The target is a bacterial winged helix-turn-helix transcriptional regulator.

Target sequence: MKKPNKDAVGGPVALTCRSEETGPLRDLLAKIGDKWSILLMVSLSRRPGYRARFSELQRLIDGISQRMLTTTLRQLERDGLLSRHVFAEVPPRVEYELTPLGLSLLEPMRTLVHWIGSNWDVIKEARVGFDHRIR

Starting nanobody (VHH) binder, numbered sequentially along the chain: QVQLVESGGGLVQPGGSLRLSCAASGFTFEDYIMNWVRQPPGKGLEWVSDINQDGDYKTYVDSVEGRFTIIRDNDKKMVYLQMTSLKTEDTAVYYCAKDNYDDENDRLTHEGQGTQVTVSS

Here is the predicted structure of the unmutated complex.
Amino acid sequence: MKKPNKDAVGGPVALTCRSEETGPLRDLLAKIGDKWSILLMVSLSRRPGYRARFSELQRLIDGISQRMLTTTLRQLERDGLLSRHVFAEVPPRVEYELTPLGLSLLEPMRTLVHWIGSNWDVIKEARVGFDHRIR
Amino acid sequence: QVQLVESGGGLVQPGGSLRLSCAASGFTFEDYIMNWVRQPPGKGLEWVSDINQDGDYKTYVDSVEGRFTIIRDNDKKMVYLQMTSLKTEDTAVYYCAKDNYDDENDRLTHEGQGTQVTVSS
């Protein structure tokens, strides 16, 4: 019988999830729950080559402002989930593309969104029940 | 109308430093990502650096990383490029450019005449 080493199974992993390591994890989890980040990554994933221009993304993401789109793009770029490409044309053309890392995040995100959609009625009923009991 | 006026170029020796300036007007400066692009002799335009609206996220082409710093001042509507450790390969006309966000012009545009940087012994 071969036990997983202590670093791989629970002790050191549990220790590495302590407060100073949960900050980066919490930041990433917040992005998974962020409406604009989700919509942006999904929109890119539907484009040929996982690429699009800014104006295309703004049209695809209903209600997003220019400032919110630029902010969201830069945040995802900073985390390596997408890249900004400047092509050597006259004048230079700018496109945004999901990286392999960004693309790999879509499956976990889709699974989570599916769970939420499948369970929303149950959650909603629980909220109504709670609110009625308070007064 | 959009106006971008570059200045601060000149002749320097390899290893030298220059600071380029760009005065912007005719648009809501603080809403736009700003860029520096350059055109080496006999070549097309190449992107050098950009800076987000608040100035806290900056990116650079690999060849200038660690040597150039992009800076913006939203109160003065200015963009700067602090260049150090200049190499002969940095010789070019430098333009500041704003991102465009409309359907026909999702491209960087440079409205100014640029400023010449020449790095030569």
């Amino acid at each position: 019988m071969k036990k997983p080493n202590k670093d791989a199974v629970g002790g050191p992993v549990a220790l590495t999830c302590r407060s100073e390591e949960t900050g980066p994890l919490r930041d990433l989890l917040a992005k998974i729950g962020d409406k604009w980040s989700i919509l942006l990554m999904v929109s890119l994933s539907r484009r040929p080559g996982y690429r699009a221009r800014f104006s295309e993304l703004q049209r695809l993401i209903d209600g997003i402002s220019q400032r919110m789109l630029t902010t969201t793009l830069r945040q995802l770029e900073r985390d390596g989930l997408l890249s900004r490409h400047v092509f050597a044309e006259v004048p230079p053309r700018v496109e945004y593309e999901l990286t392999p890392l960004g693309l790999s995040l879509l499956e976990p995100m889709r699974t989570l969104v599916h769970w939420i959609g499948s369970n929303w009625d149950v959650i909603k009923e629980a909220r109504v029940g709670f609110d009625h009991r308070i007064r | 109308q959009v106006q971008l006026v570059e200045s601060g170029g000149g002749l320097v020796q390899p290893g030298g430093s220059l600071r380029l300036s760009c005065a912007a007007s005719g648009f809501t400066f603080e809403d736009y990502i700003m860029n520096w692009v350059r055109q080496p002799p006999g070549k097309g335009l190449e992107w050098v650096s950009d800076i987000n609206q608040d100035g806290d996220y900056k990116t650079y082409v690999d060849s200038v990383e660690g040597r150039f710093t992009i800076i913006r001042d939203n109160d003065k509507k200015m963009v700067y490029l602090q260049m150090t450790s200049l190499k002969t390969e940095d010789t070019a006309v430098y333009y500041c450019a704003k991102d465009n966000y409309d359907d026909e012009n999702d491209r960087l545009t440079h409205e100014g005449q640029g400023t010449q940087v020449t790095v030569s012994s």

All structures and binding outcomes here are computed rather than measured.

## Step 1: Positions 106 and 108

Q: What happens with histidine in place of Asp106 and tyrosine in place of Leu108? Binder Asp106 touches target Arg53 and hydrogen-bonds to Ser55. Binder Leu108 rests against target Val86, Pro92 and Val94, sharing a backbone hydrogen bond with Pro92.

A: The variant is a far poorer predicted binder, and the starting design remains the incumbent, the best so far. The model cannot place the variant reliably. Lost hydrogen bonding or crowding by tyrosine could be responsible.

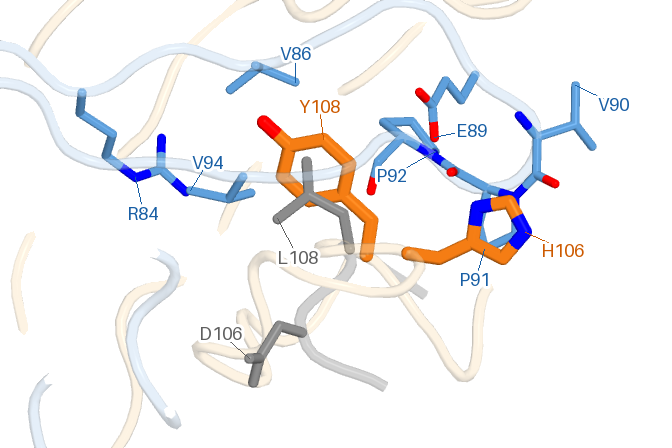
Tyrosine in place of Leu108 and histidine in place of Asp106, overlaid on the earlier pose, with old side chains gray, new ones orange and target residues, including Val86, Pro92 and Val94, blue. Throughout, dashed lines are the polar contacts of just the one model drawn; the text counts only contacts that most of the models share.

## Step 2: Positions 50 and 108

Q: What about tyrosine in place of Asp50 and aspartate in place of Leu108? Binder Asp50 forms salt bridges with target Arg74 and Arg84, while the leucine covers the target's valine and proline patch.

A: The calculation disfavors the pair, so the incumbent stays. The new contacts are uncertain. Removing the arginines' acidic partner and putting a charge on a nonpolar surface are both plausible costs.

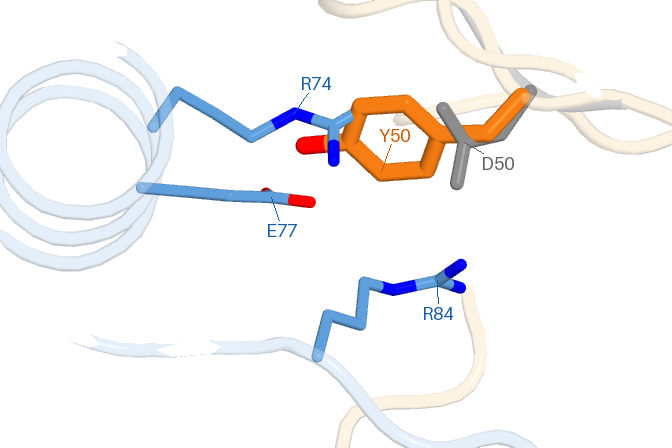
Tyrosine in place of Asp50, overlaid on the earlier pose near target Arg74, Glu77 and Arg84.

## Step 3: Position 53

Q: Binder Gln53 hydrogen-bonds to target Thr70. How does leucine in place of Gln53 fare?

A: It is predicted to bind much more weakly and is not kept. No dependable structure emerges, but leucine's side chain cannot hydrogen-bond, and in these surroundings apparently nothing makes up the loss.

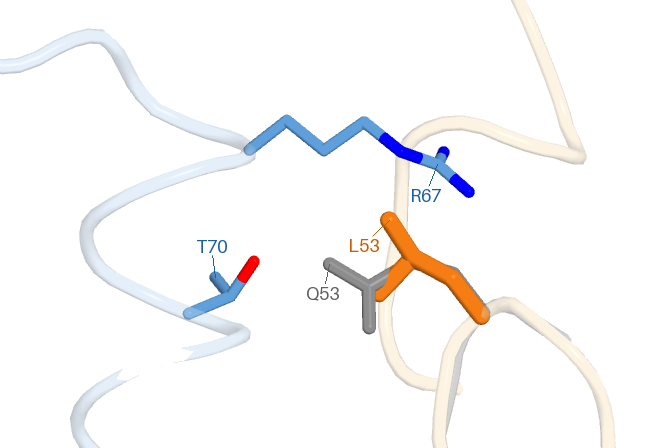
Leucine in place of Gln53, overlaid on the earlier pose beside target Arg67 and Thr70.

## Step 4: Positions 32 and 54

Q: What follows from histidine in place of Tyr32 and serine in place of Asp54? Binder Tyr32 only grazes target Gln66, and binder Asp54 has no lasting target contact.

A: Together they are predicted to destabilize the complex, and neither is kept. The variant's placement is uncertain, and the sparse original contacts do not explain the result.

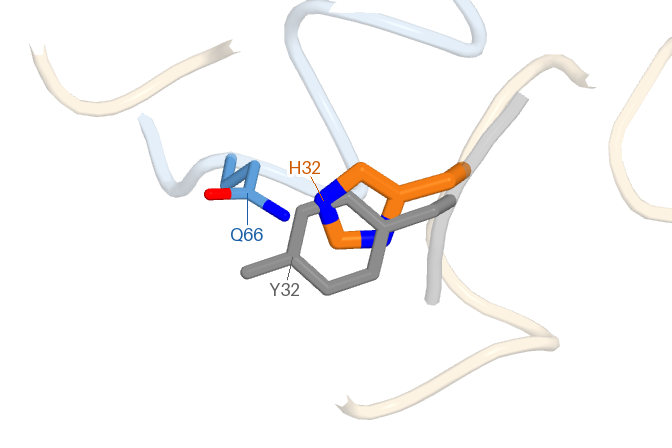
Histidine in place of Tyr32, beside target Gln66.

## Step 5: Positions 31 and 108

Q: Binder Asp31 forms a salt bridge with target Arg67, and binder Leu108 lies against target Val86, Pro92 and Val94. What do serine in place of Asp31 and threonine in place of Leu108 do?

A: They give a poorer predicted binder, and the incumbent holds. No reliable contacts are available. Serine gives up the charge and threonine offers less nonpolar surface, so either may contribute.

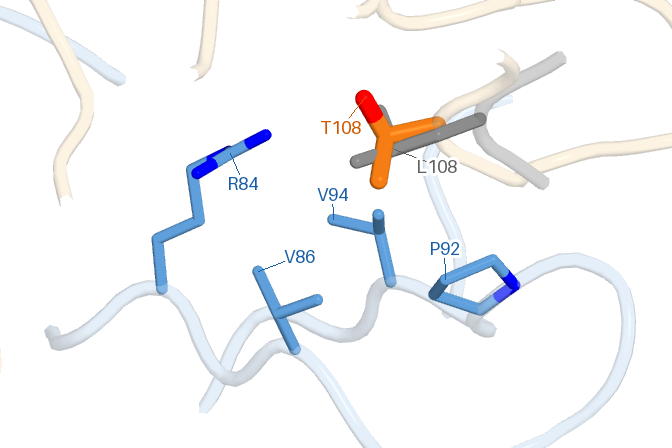
Threonine in place of Leu108, with target Arg84, Val86, Pro92 and Val94.

## Step 6: Position 107

Q: What is the effect of glycine in place of Arg107? This binder arginine forms a salt bridge with target Glu89, hydrogen-bonds to the backbone of Pro91, and lies along Pro91, Pro92 and Arg93, close to the positive charge of Arg93.

A: The variant is predicted to bind much more tightly and becomes the incumbent. Glycine only brushes target Arg53, Pro92, Arg93 and Val94. The backbone of binder Asp106 gains a hydrogen bond to target Arg53, while binder Leu45 leaves target Pro92. Losing the side chain may let the loop settle more comfortably and relieve charge repulsion, outweighing the contacts surrendered.

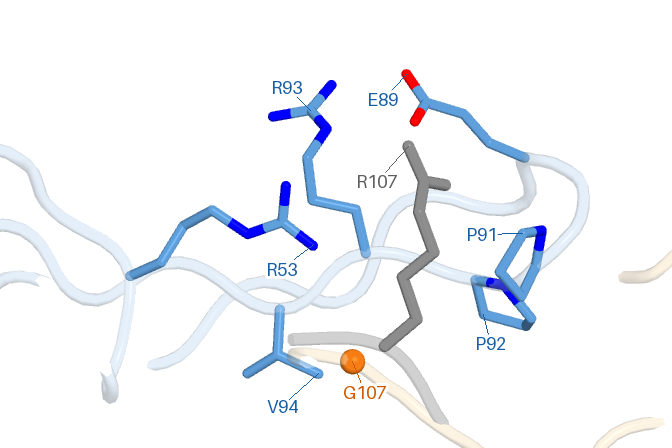
Glycine in place of Arg107, with target Arg53, Glu89 and Pro91 through Val94.

## Step 7: Positions 106 and 108

Q: How do arginine in place of Asp106 and isoleucine in place of Leu108 fare? Binder Asp106 now hydrogen-bonds with target Arg53, Phe54 and Ser55, and the leucine still covers target Val86, Pro92 and Val94.

A: The calculation strongly disfavors them, and both are dropped. The binding geometry is unresolved. Arginine would bring positive charge near target Arg53, and isoleucine's branching may fit the patch less well, but these effects cannot be separated.

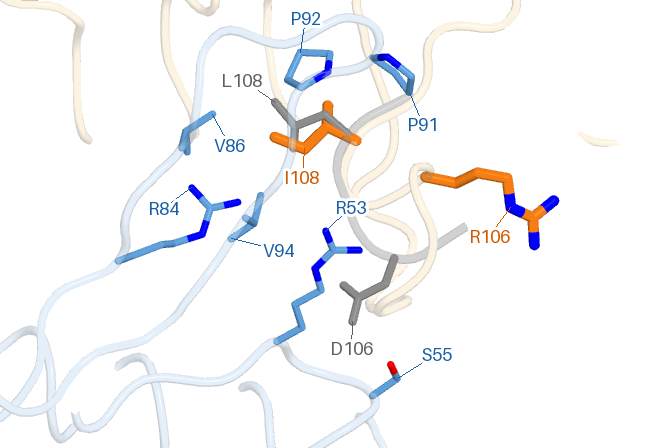
Isoleucine in place of Leu108 and arginine in place of Asp106, near target Arg53, Ser55, Val86, Pro92 and Val94.

## Step 8: Position 53

Q: With Gly107 in the binder, what does leucine in place of Gln53 do? The glutamine still hydrogen-bonds to target Thr70.

A: Predicted binding is again much weaker, so the incumbent stands. The model finds no trustworthy arrangement. Gly107 apparently does not offset the likely cost of losing that hydrogen bond.

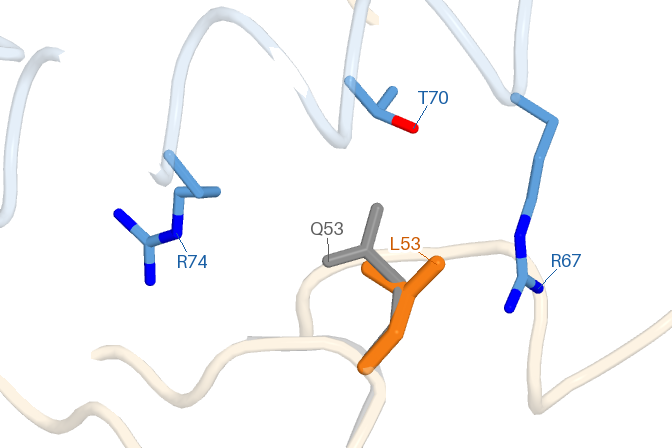
Leucine in place of Gln53, overlaid on the earlier pose near target Arg67, Thr70 and Arg74.

## Step 9: Position 107

Q: Binder Gly107 makes only glancing contact with target Arg53, Pro92, Arg93 and Val94. What about tyrosine in place of Gly107?

A: This is predicted to destabilize the complex greatly, and glycine stays. Tyrosine leans on target Pro91 and binder Leu45 returns to target Pro92, but binder Asp106 loses its backbone hydrogen bond to target Arg53. Since tyrosine is uncharged, glycine's advantage probably involves small size or backbone freedom, beyond any relief of repulsion.

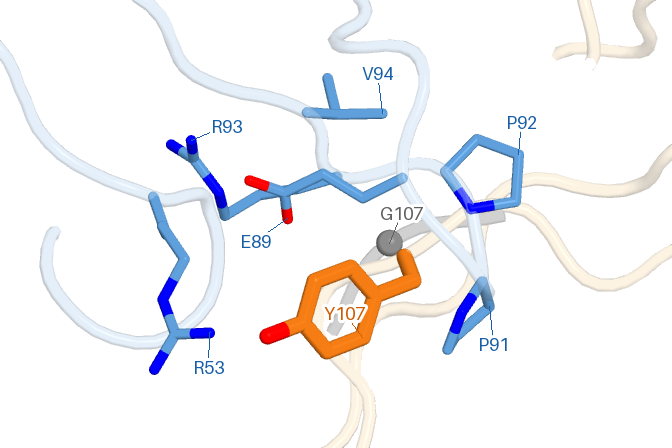
Tyrosine in place of Gly107, with target Arg53, Glu89 and Pro91 through Val94.

## Step 10: Position 101

Q: Binder Tyr101 sits against target Phe54, Gln66 and Thr70. What comes of phenylalanine in place of Tyr101?

A: The result is a poorer predicted binder, so tyrosine is retained. Phenylalanine touches the same residues, and the contacts do not explain the difference. The hydroxyl seems to matter, although it has no evident bonding partner on the target.

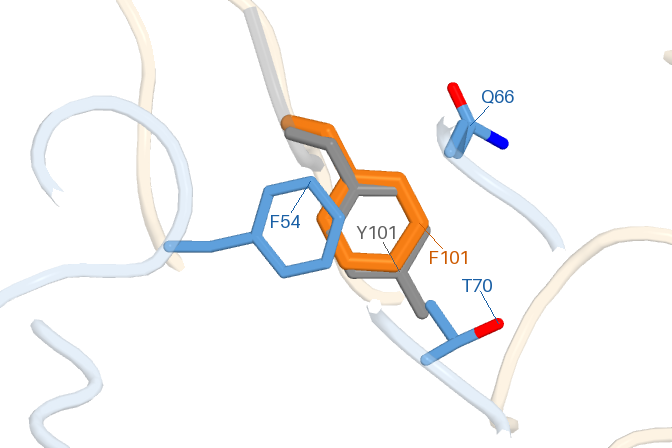
Phenylalanine in place of Tyr101, with target Phe54, Gln66 and Thr70.

## Step 11: Position 106

Q: What does proline in place of Asp106 do? This binder aspartate hydrogen-bonds through its backbone to target Arg53, and also bonds to target Ser55 and the backbones of Phe54 and Ser55.

A: Proline is heavily disfavored by the calculation and is discarded. Its contacts cannot be assigned. It lacks both the carboxylate and a backbone NH and restricts the loop's shape, so it probably disrupts this network.

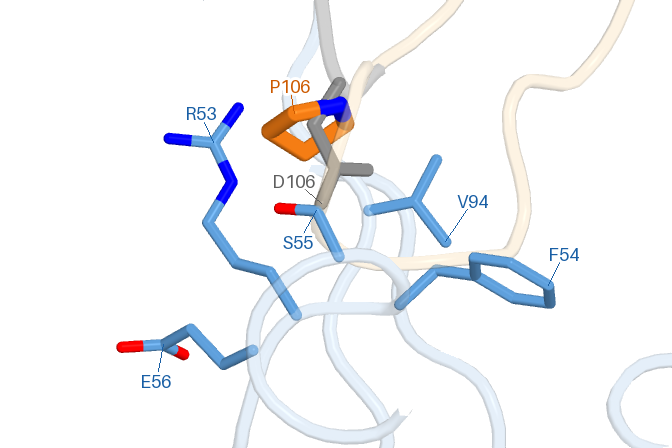
Proline in place of Asp106, overlaid on the earlier pose near target Arg53, Phe54 and Ser55.

## Step 12: Positions 100 and 107

Q: What about glutamine in place of Asn100 with arginine in place of Gly107? Binder Asn100 has no persistent target contact, and the glycine skims target Arg53 and Pro92 through Val94.

A: The variant is predicted to bind far more weakly, leaving the incumbent unchanged. Glutamine finds no steady partner. Arginine regains its contacts, including the salt bridge to target Glu89, and again approaches target Arg93. Binder Leu45 meets target Pro92, while binder Asp106 trades hydrogen bonds to target Arg53 and Phe54 for one to Val94. Step 6 suggests that arginine is the main cost, though glutamine is not tested alone.

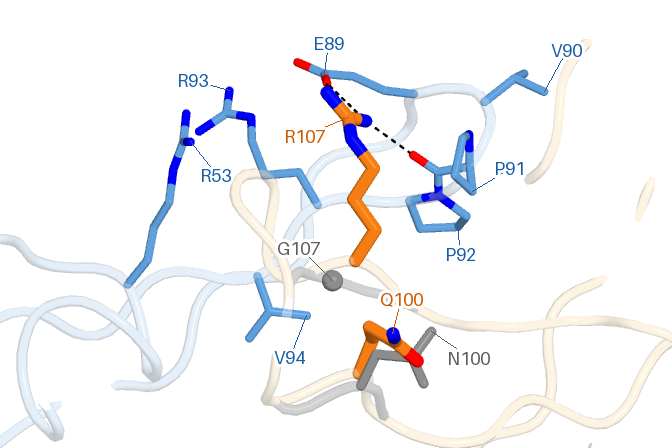
Arginine in place of Gly107 and glutamine in place of Asn100, with target Arg53 and Glu89 through Val94.

## Step 13: Positions 31 and 57

Q: In the incumbent, Asp31 only grazes target Gln66, while binder Tyr57 lies against target Arg74, Glu77 and Arg78. How do arginine in place of Asp31 and alanine in place of Tyr57 fare?

A: They make a much poorer predicted binder and are not kept. With no reliable structure, the reasons are tentative: arginine may be repelled by this arginine-rich target helix, and alanine may cover too little of it.

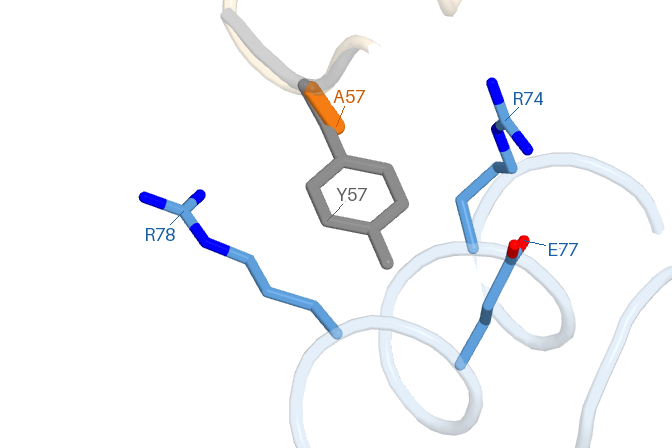
Alanine in place of Tyr57, overlaid on the earlier pose near target Arg74, Glu77 and Arg78.

## Step 14: Positions 57 and 103

Q: What happens with isoleucine in place of Tyr57 and glutamate in place of Asp103? The binder's tyrosine contacts target Arg74, Glu77 and Arg78, and its aspartate forms a salt bridge with target Arg59.

A: The calculation favors the pair, and both enter the incumbent. Ile57 nestles against target Arg74 and Arg78, and its backbone hydrogen-bonds to Arg74. Glu103 keeps the salt bridge and also reaches target Ser55. A more compact hydrophobe and a longer acid could each improve the fit, so neither earns sole credit.

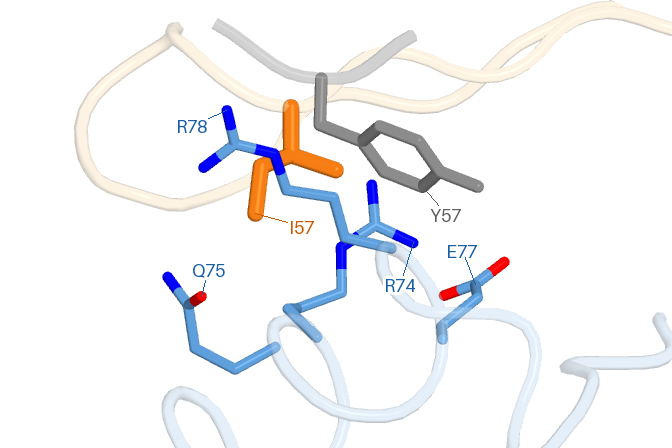
Isoleucine in place of Tyr57, with target Arg74, Gln75, Glu77 and Arg78.

## Step 15: Position 52

Q: Binder Asn52 now makes only faint contact with target Arg74. What is the effect of aspartate in place of Asn52?

A: Predicted binding is essentially unchanged, and the incumbent stays. Aspartate rests against target Arg74, and the backbone of binder Glu30 gains a hydrogen bond to target Arg67. The cost of stripping water from a new charge may cancel these gains.

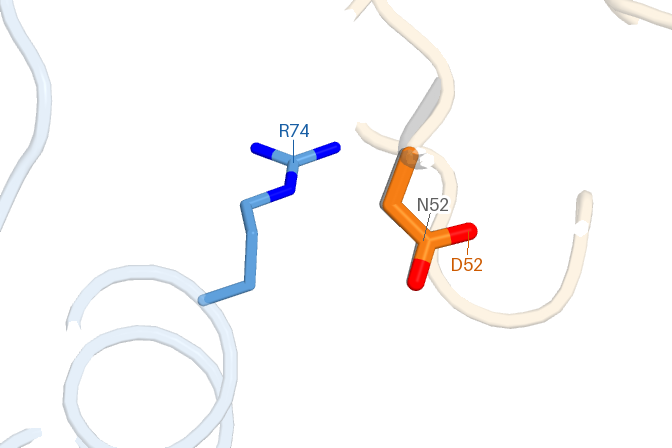
Aspartate in place of Asn52, beside target Arg74.

## Step 16: Positions 52 and 53

Q: What about aspartate in place of Asn52 together with leucine in place of Gln53? The binder's asparagine brushes target Arg74, and its glutamine hydrogen-bonds to target Thr70.

A: The pair is predicted to stabilize the complex and is carried forward. Asp52 contacts target Arg74, and Leu53 lies against target Arg67 and Thr70. Binder Glu30 gains its backbone hydrogen bond to target Arg67, and binder Ile33 meets target Thr70 as binder Tyr101 leaves it.

Aspartate alone makes little difference, and leucine alone is strongly disfavored in steps 3 and 8, so the aspartate may position leucine where its nonpolar contact pays off. However, this binder also carries Ile57 and Glu103, which those steps lack and which could contribute.

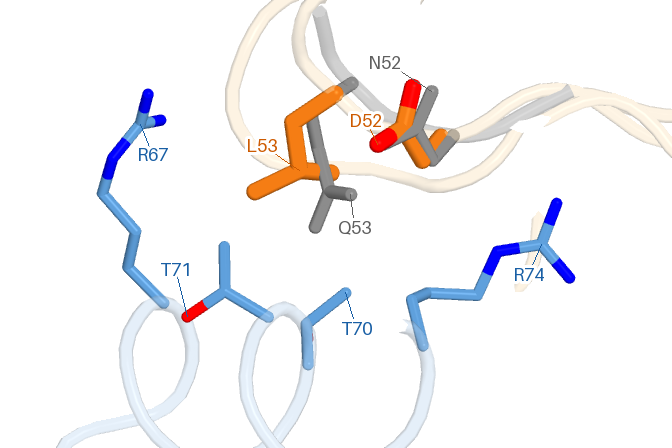
Leucine in place of Gln53 and aspartate in place of Asn52, with target Arg67, Thr70, Thr71 and Arg74.

## What the predictions favor

The best design overall comes from step 16 and is a far better predicted binder than the start, with a confidently modelled interface. It carries Asp52, Leu53, Ile57, Glu103 and Gly107.

Final sequence: QVQLVESGGGLVQPGGSLRLSCAASGFTFEDYIMNWVRQPPGKGLEWVSDIDLDGDIKTYVDSVEGRFTIIRDNDKKMVYLQMTSLKTEDTAVYYCAKDNYDEENDGLTHEGQGTQVTVSS

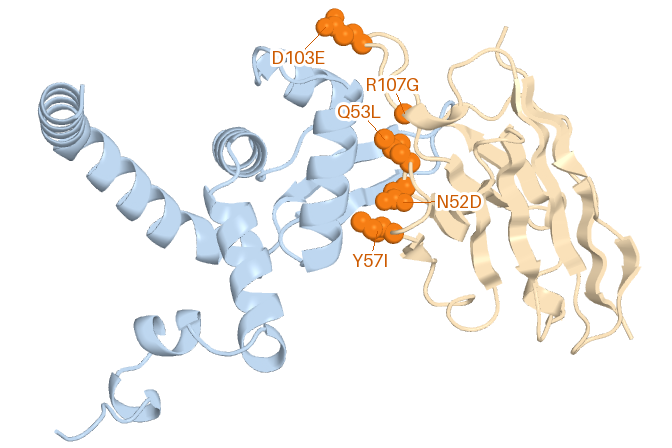
The whole final complex, with the target pale blue, the binder pale orange and side chains that differ from the start as orange spheres.

The predictions favor a binder that meets this target's arginines with acids. In the final model, binder Asp31 and Asp54 pair with target Arg67, binder Asp50 with target Arg74 and Arg84, binder Asp99 with target Arg84, and binder Glu103 with target Arg59. Aspartate also suits binder position 106, where it hydrogen-bonds along target Arg53 through Ser55.

Around these polar contacts, the favored binder has leucine at 108 on the target's valine and proline patch, isoleucine at 57 against target Arg74 and Arg78, and tyrosine at 101 against target Phe54 and Gln66. The evidence for 57 and 108 comes only from paired changes. Glycine at 107 brings the largest predicted gain despite hardly touching the target.

The calculations argue against bulky side chains at binder position 107, proline at 106 and phenylalanine at 101, and less directly against removing acids that face the arginines. Leucine at 53 is favored only alongside Asp52, Ile57 and Glu103; without them, the predictions prefer glutamine.